Designing a minibinder against an ASCH domain protein

The surface covered by the binder runs along strands near the target's N-terminus, from a lysine-bearing edge to an aromatic loop, with arginines on its flanks. The target is an ASCH domain-containing protein from Bacteroidaceae, and the binder is a helical miniprotein of 69 residues. All structures and outcomes here are a model's predictions, not laboratory measurements.

Target: MEKKKVVLMLSKAFPKRMSNAGEPTNFAEKLSSGEKKHTIRANLAWWQKKAELINSGKAYLSIRQWEGMPYRSKQIEIARFDKISIQPLIIGDAESWKEDVCQVWDNESQRFKMSKLSEVAQNDGLPFDVFKEWFLPYDNSQTMAIVHFTEFKY

Starting binder: MSMTEEEFVEKLLKRFSEKEDRKILKELLKAVKSPEGKEEEVSLQETANYLVVFYGLDKRIINEVLKEN

Folding the sequences together gives this model.
Amino acid sequence: MEKKKVVLMLSKAFPKRMSNAGEPTNFAEKLSSGEKKHTIRANLAWWQKKAELINSGKAYLSIRQWEGMPYRSKQIEIARFDKISIQPLIIGDAESWKEDVCQVWDNESQRFKMSKLSEVAQNDGLPFDVFKEWFLPYDNSQTMAIVHFTEFKY
Amino acid sequence: MSMTEEEFVEKLLKRFSEKEDRKILKELLKAVKSPEGKEEEVSLQETANYLVVFYGLDKRIINEVLKEN
Repeated sequence: MEKKKVVLMLSKAFPKRMSNAGEPTNFAEKLSSGEKKHTIRANLAWWQKKAELINSGKAYLSIRQWEGMPYRSKQIEIARFDKISIQPLIIGDAESWKEDVCQVWDNESQRFKMSKLSEVAQNDGLPFDVFKEWFLPYDNSQTMAIVHFTEFKY
Repeated sequence: MSMTEEEFVEKLLKRFSEKEDRKILKELLKAVKSPEGKEEEVSLQETANYLVVFYGLDKRIINEVLKEN
């Protein structure tokens, strides 16, 4: 019986709302080289549960890209992970971004700790200005999930 | 407790009346119900984002359905 697949899509090109719309993200190459150490997603509780499922051996993380339009083209699997970790992230807003700060949950101390948002952006595989533009439309009142593909943690 | 992708898409089909909106939702529902789709775990927020960004579905309606979970 085949394991469950937790599907995570990485964009091939920057979306239309971005100033660099249509340009390649190069996320597949950055993932392969180790430059992209994680991705950032909403729905923290869902990702925490999926991380448990993956780390228990009942599923694996399947990282994919659409060849073309979502749901009307093939999905290509570009990586698999049998182990991931989740760190809660308070990403902040345009005011806190001016100060290059965010908050990342530290499991050892059981509290949020200040981190450099520019470092988070670099590890997410994005230039800092592009990262800020990408996340500007997100609901900053929600705690997000850093989905780590490697052993790296903040 | 949490809503499945099949349940999510079925709820969306009850809320959308435009022909093109219904067309992509029906295509998605078919994929979700397939044997391959049943073995996949997909974030509803990511599905919602793709429907809004690539197919122009009304974000407010989609968010209302997400909150019903």

Each step makes one or more swaps in the binder and is compared with the reference, the best design so far.

Step 1. Q: Binder L28, in helix 2, rests on target Y71, and binder Q45, in helix 4, lies against target N43. What does L28A+Q45E do? A: The calculation favors it, and it becomes the reference. A28 still reaches target Y71, while E45 hydrogen-bonds to target N43 and also packs on A42. Binder E5 gains a hydrogen bond to target Y71 as binder Y50 loses contact with that ring. The added hydrogen bonds may explain the gain, but neither swap can be credited alone.

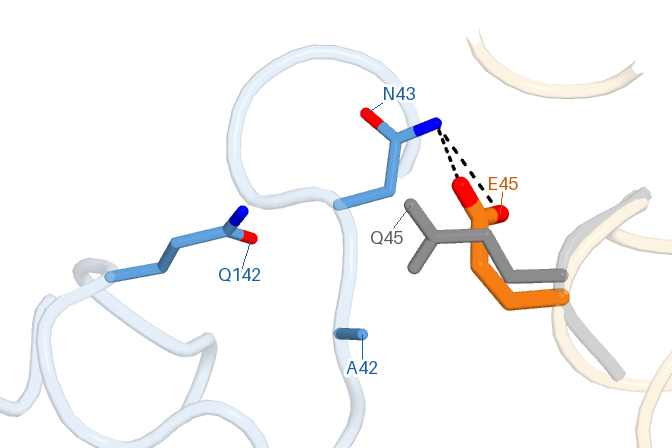
Q45E beside target A42, N43 and Q142, with the old side chain gray, the new one orange and target residues blue. Each close-up shows one of several predicted models, with close polar atoms joined by dashes; only those that persist from model to model count as bonds in the text.

Step 2. Q: Binder E27, in helix 2, packs against target R72 and forms a salt bridge with it. How does E27M fare? A: It is predicted to impair binding, so E27 stays. Methionine keeps the packing but cannot pair with the charge. A long, uncharged side chain seems a poor partner for this arginine.

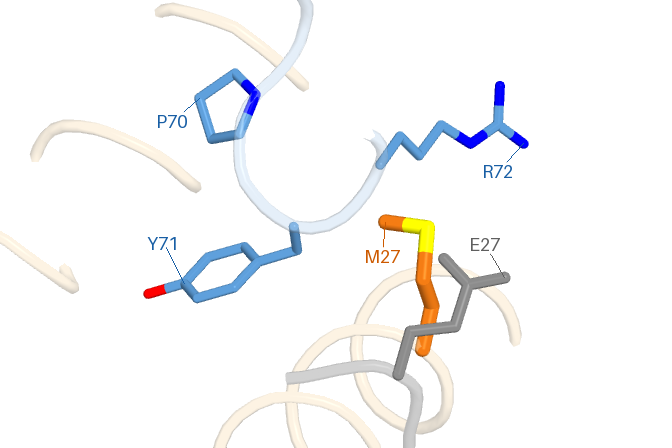
E27M with target P70, Y71 and R72.

Step 3. Q: Binder V42, in the loop before helix 4, sits on target V7. Binder Y55, in helix 4, lies across target M69, P70 and R72 and hydrogen-bonds to the P70 backbone. What follows from V42F+Y55R? A: The pair is strongly disfavored by the calculation and is dropped. The model cannot place the binder reliably, so there are no new contacts to read. Phenylalanine might crowd the strand, or arginine might be repelled by target R72.

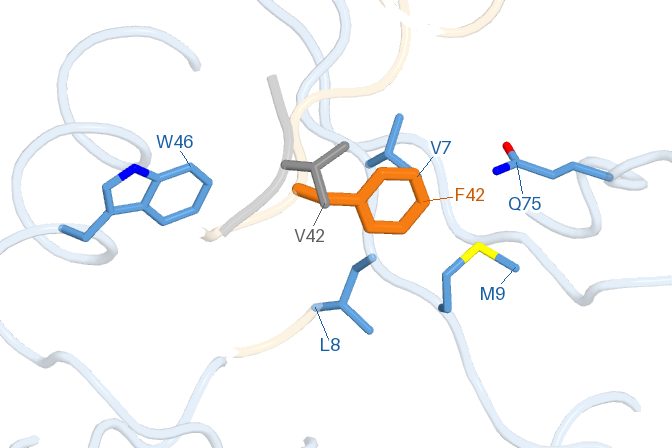
V42F, laid onto the earlier design's pose, with target V7, L8, M9, W46 and Q75.

Step 4. Q: Binder E46, in helix 4, forms a salt bridge with target R41, packs on M9 and hydrogen-bonds to the M9 backbone. What happens with E46I? A: The modelled interaction gets much weaker, and E46 stays. Isoleucine finds no lasting contact, and binder E45 slips off target A42. The site probably needs a carboxylate's reach and polarity, since a branched hydrocarbon can satisfy neither an arginine nor a backbone amide.

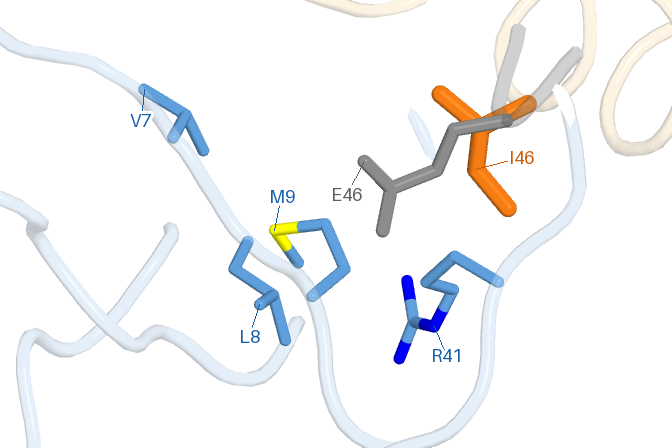
E46I with target V7, L8, M9 and R41.

Step 5. Q: Binder E40, in the loop, packs on target K5 and V7 and pairs with R64, while binder Y55 covers target M69, P70 and R72. Where does E40S+Y55G lead? A: It is predicted to impair binding severely and is discarded. S40 only grazes its old partners, and G55 holds nothing. Binder E36 picks up target R64 and binder L51 meets Y71, but binder F54 leaves target M69 and binder E5 loses its bond to Y71. Stripping two separate patches probably does the damage, in unknown shares.

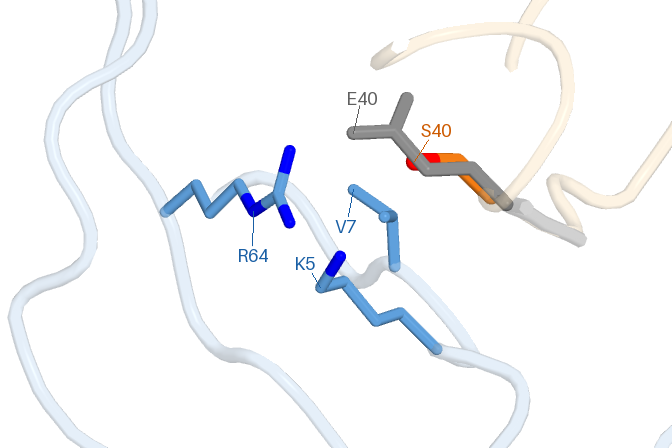
E40S with target K5, V7 and R64.

Step 6. Q: Binder E27 both leans on target R72 and pairs with its charge. What about E27D, one methylene shorter? A: The modelled interaction gets stronger, and D27 enters the reference. The salt bridge survives without the packing, and binder K23 no longer sits near the like-charged target R72. Binder E41 gains a salt bridge with target K4, and binder L51 packs on target Y71. The shorter acid may let the whole binder settle more comfortably.

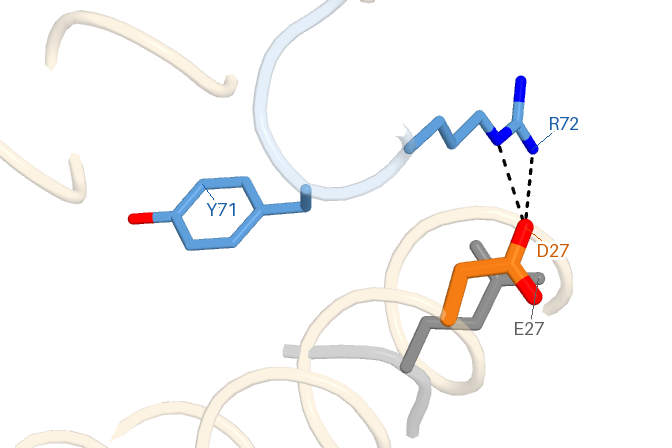
E27D with target Y71 and R72.

Step 7. Q: Binder D27 pairs with target R72, and binder Y50, in helix 4, packs on target M9, W66 and P70. What is the effect of D27A+Y50I? A: Predicted binding is about the same, and the reference stands. A27 just brushes target Y71, I50 packs on target P70 and Y71, and binder E41 loses its link to target K4. The R72 salt bridge therefore looks dispensable here, so lost charge may not fully explain step 2; side-chain length could matter too.

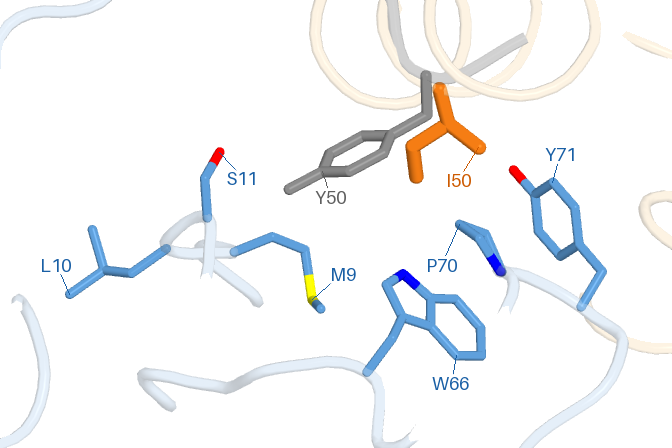
Y50I with target M9, L10, S11, W66, P70 and Y71.

Step 8. Q: In helix 2, binder D27 pairs with target R72 and binder A31 touches target Y71; binder E40 contacts target K5, V7 and R64. How does D27A+A31Q+E40Q compare? A: The calculation has no clear preference, so nothing is kept. A27 makes only glancing contact, Q31 reaches target W66 as well as Y71, and Q40 stays on target V7 while hydrogen-bonding to Q75. Binder E39 pairs with target K5, but binder V42 leaves target V7. Gains and losses may simply cancel.

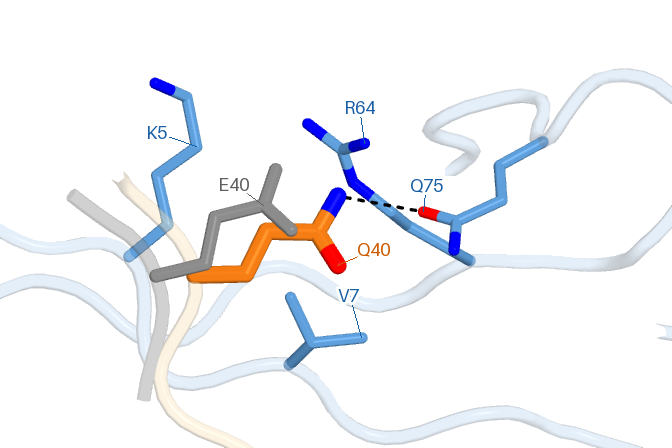
E40Q with target K5, V7, R64 and Q75.

Step 9. Q: Binder Y50 rests on target M9, W66 and P70. What does Y50I do alone? A: The modelled interaction is essentially unchanged, and Y50 remains. Isoleucine keeps target P70 and trades M9 and W66 for Y71, which gains contact with binder I24 but loses hydrogen bonds to binder E5 and T47. Nonpolar packing seems sufficient here, with or without a ring.

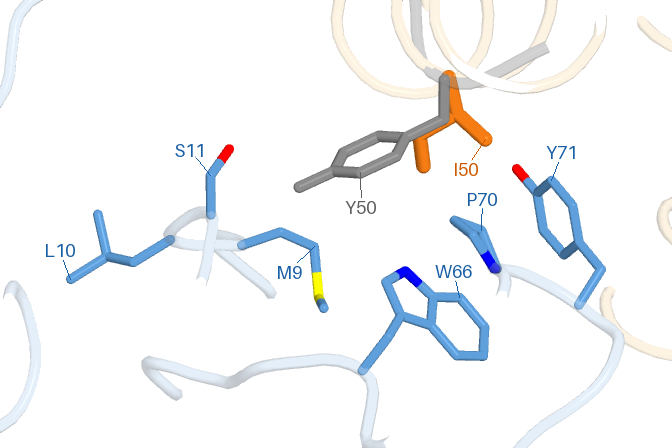
Y50I with target M9, L10, S11, W66, P70 and Y71.

Step 10. Q: Binder I24, in helix 2, packs against target R72. Does I24V change anything? A: Predicted binding hardly moves, and the swap is not kept. The smaller valine only skims the arginine, which suggests that this contact contributes little.

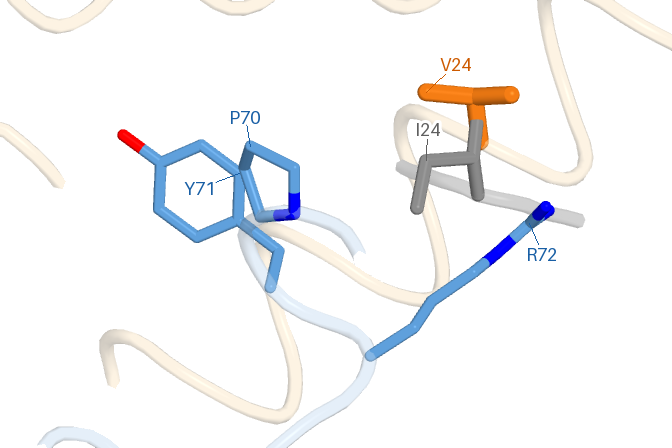
I24V with target P70, Y71 and R72.

Step 11. Q: Binder A28 touches target Y71, and binder V42 touches target V7. Binder E41, in the loop, makes backbone hydrogen bonds with target K5 and V7, packs on V6 and K50, and pairs with K4 and K50. What comes of A28Q+E41A+V42G? A: The calculation strongly disfavors it, so the reference holds. No dependable pose emerges. Removing a charge and adding a flexible glycine might loosen the loop's strand-like pairing, but the larger Q28 could also be responsible.

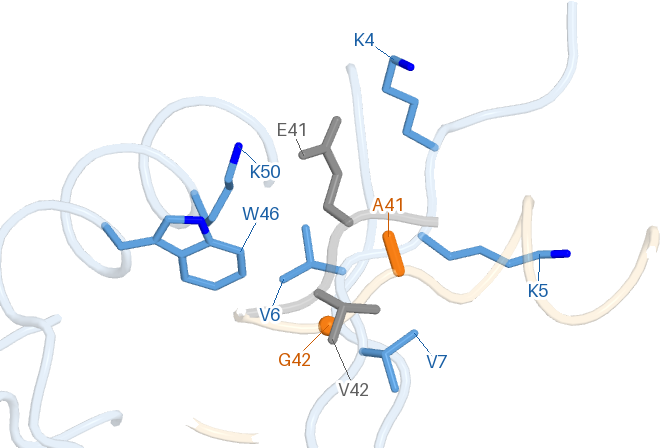
E41A and V42G, laid onto the earlier design's pose, with target K4, K5, V6, V7, W46 and K50.

Step 12. Q: Binder E40 lies on target K5 and V7 and forms a salt bridge with R64. How is E40M received? A: It is neither favored nor disfavored by the calculation, and E40 stays. Methionine packs on target V7 and R64, while binder E39 gains a salt bridge with target K5. Covering V7 may matter more than carrying a charge at this position.

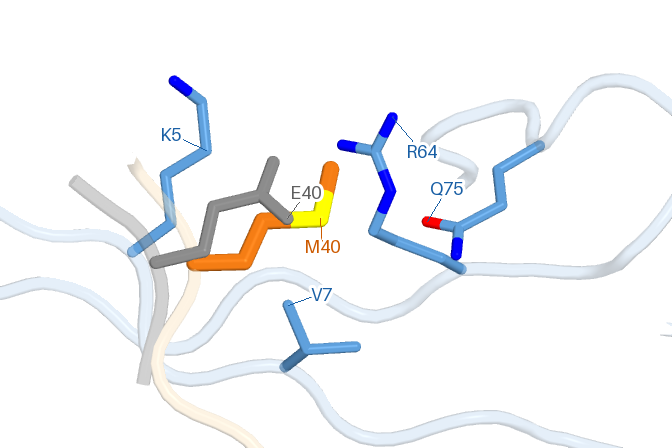
E40M with target K5, V7, R64 and Q75.

Step 13. Q: Binder E39, in helix 3, hydrogen-bonds backbone to backbone with target K5. What does E39D bring? A: The modelled interaction stays level, leaving the reference in place. The backbone bond persists, D39 sits near the like-charged target E2, and binder E41 adds packing on target K4. A main-chain contact can plausibly tolerate such a modest side-chain change.

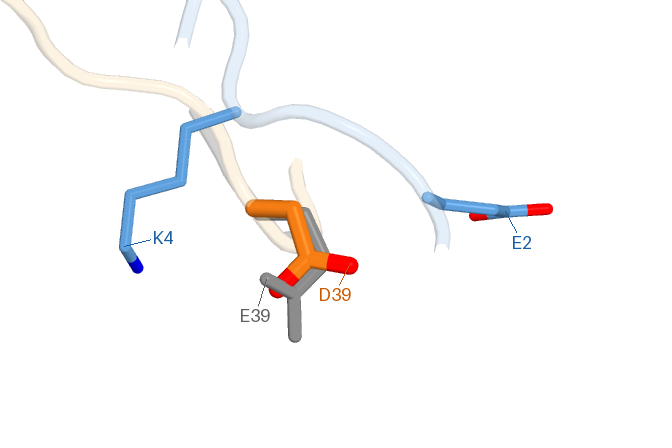
E39D with target E2 and K4.

Step 14. Q: Binder E5, in helix 1, hydrogen-bonds to target Y71, binder E40 contacts target K5, V7 and R64, and binder E45 hydrogen-bonds to target N43. What is the result of E5R+E40Y+E45D? A: Binding is predicted to weaken, and the set is dropped. R5 has no stable partner, Y40 trades target R64 for a hydrogen bond to Q75, and D45 keeps its bond to target N43. Despite some new contacts elsewhere, binder E39 loses its backbone bond to target K5, and binder E41 loses target K4 and V6. Frayed pairing along the strand is a possible cause, though no single swap can be blamed.

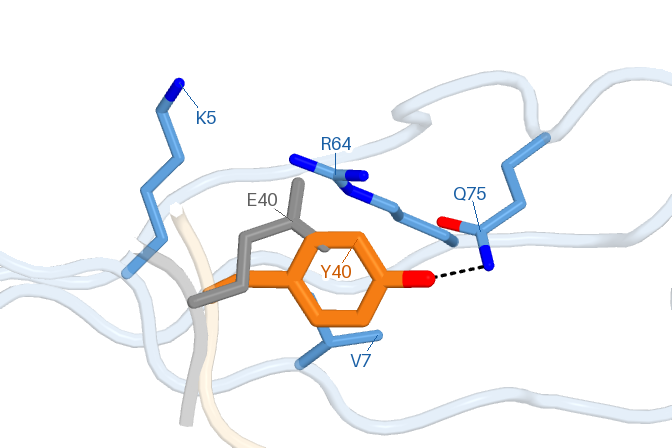
E40Y with target K5, V7, R64 and Q75.

Step 15. Q: Binder A28 sets its methyl group against target Y71. What happens with A28G? A: The modelled interaction weakens sharply, and A28 is retained. Glycine scarcely meets the ring, and binder T47 loses its hydrogen bond to it. The methyl probably helps seat target Y71, and glycine's flexibility may also destabilize helix 2.

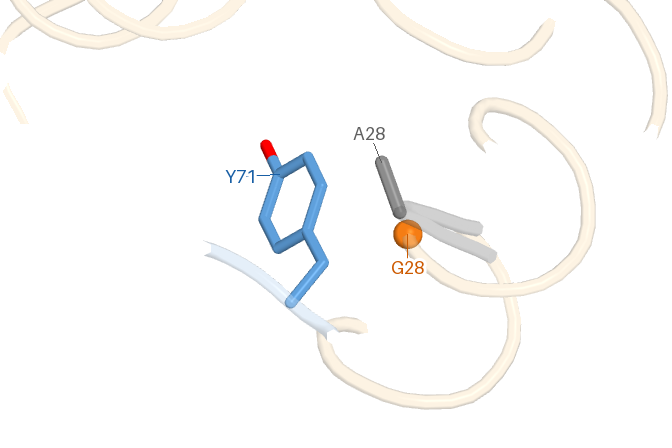
A28G with target Y71.

Step 16. Q: Binder E40 contacts target K5, V7 and R64, binder N49 in helix 4 has no regular partner, and binder Y50 packs on target M9, W66 and P70. How does E40Q+N49F+Y50I fare? A: It is predicted to improve binding and becomes the reference. Q40 packs on target V7 and hydrogen-bonds to Q75, while binder E36 takes over the salt bridge with target R64. F49 lightly touches target S11, R17, W134 and Y138, and I50 packs on target P70 and Y71. Since Y50I alone makes no real difference, the gain may come from the other swaps or from the combination; F49's faint contacts do not settle it.

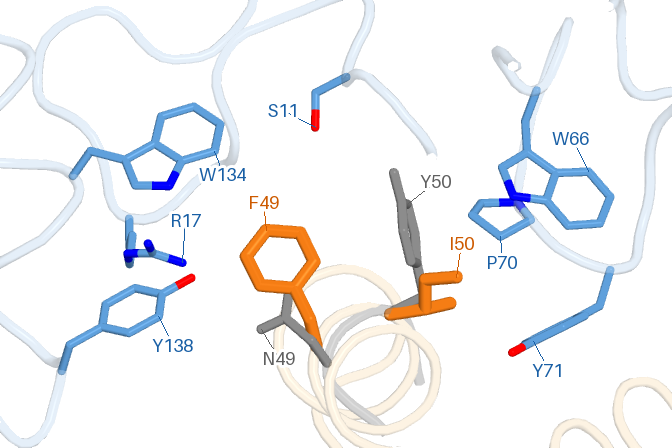
Y50I and N49F with target S11, R17, W66, P70, Y71, W134 and Y138.

Step 17. Q: Binder S43, in the loop, rests on target W46, and binder Y55 covers target M69, P70 and R72 while hydrogen-bonding to the P70 backbone. What does S43Y+Y55F do? A: It is heavily disfavored by the calculation and set aside. Y43 spreads over target R41, A42, N43, W46 and W47 and bonds to the A42 backbone, but binder V42 leaves target V7 and binder E45 leaves target A42. F55 loses both the hydrogen bond and target R72. Either a loop pushed out of place or the missing hydroxyl could outweigh the added contacts.

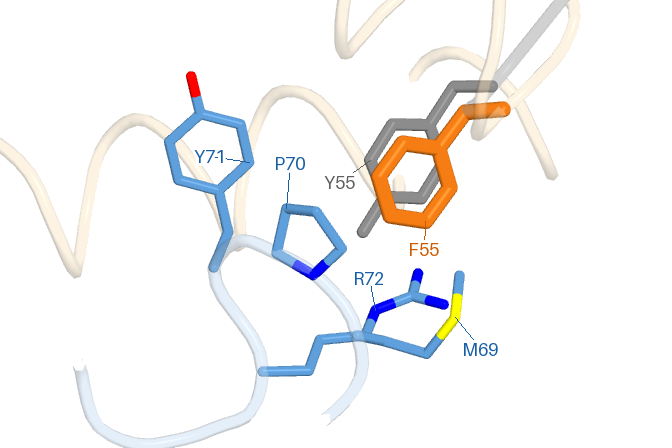
Y55F with target M69, P70, Y71 and R72.

The best design is the one from step 16, carrying E27D+L28A+E40Q+Q45E+N49F+Y50I. Its interface is confidently modelled, and it is predicted to bind far better than the starting design.

Final binder: MSMTEEEFVEKLLKRFSEKEDRKILKDALKAVKSPEGKEQEVSLEETAFILVVFYGLDKRIINEVLKEN

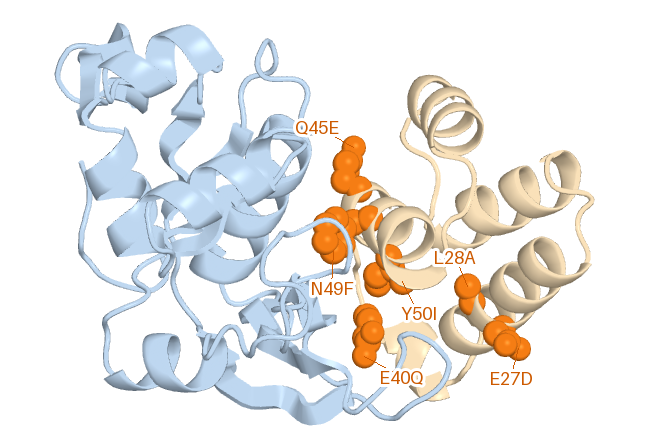
The whole final complex, with the target pale blue, the binder pale orange and side chains that differ from the start as orange spheres.

What does this target want from a binder? The predictions favor acids facing its basic residues: binder E46 at target R41, the clearest case, binder E41 at target K4 and K50, and aspartate over glutamate or methionine at binder position 27, beside target R72. They also favor designs whose loop lies against the target strand, with backbone bonds from binder E41 and with binder V42 on target V7. Binder E45 bonds to target N43, and position 40 tolerates glutamate, glutamine or methionine.

On the target's M69 to R72 loop, the favored designs place binder A28, F54, Y55 and either isoleucine or tyrosine at position 50. The calculations argue against glycine at binder position 28 and isoleucine at 46. Every variant altering binder V42, Y55, E41 or S43 is strongly disfavored too, but always with other swaps present, so the case for preserving each is less direct.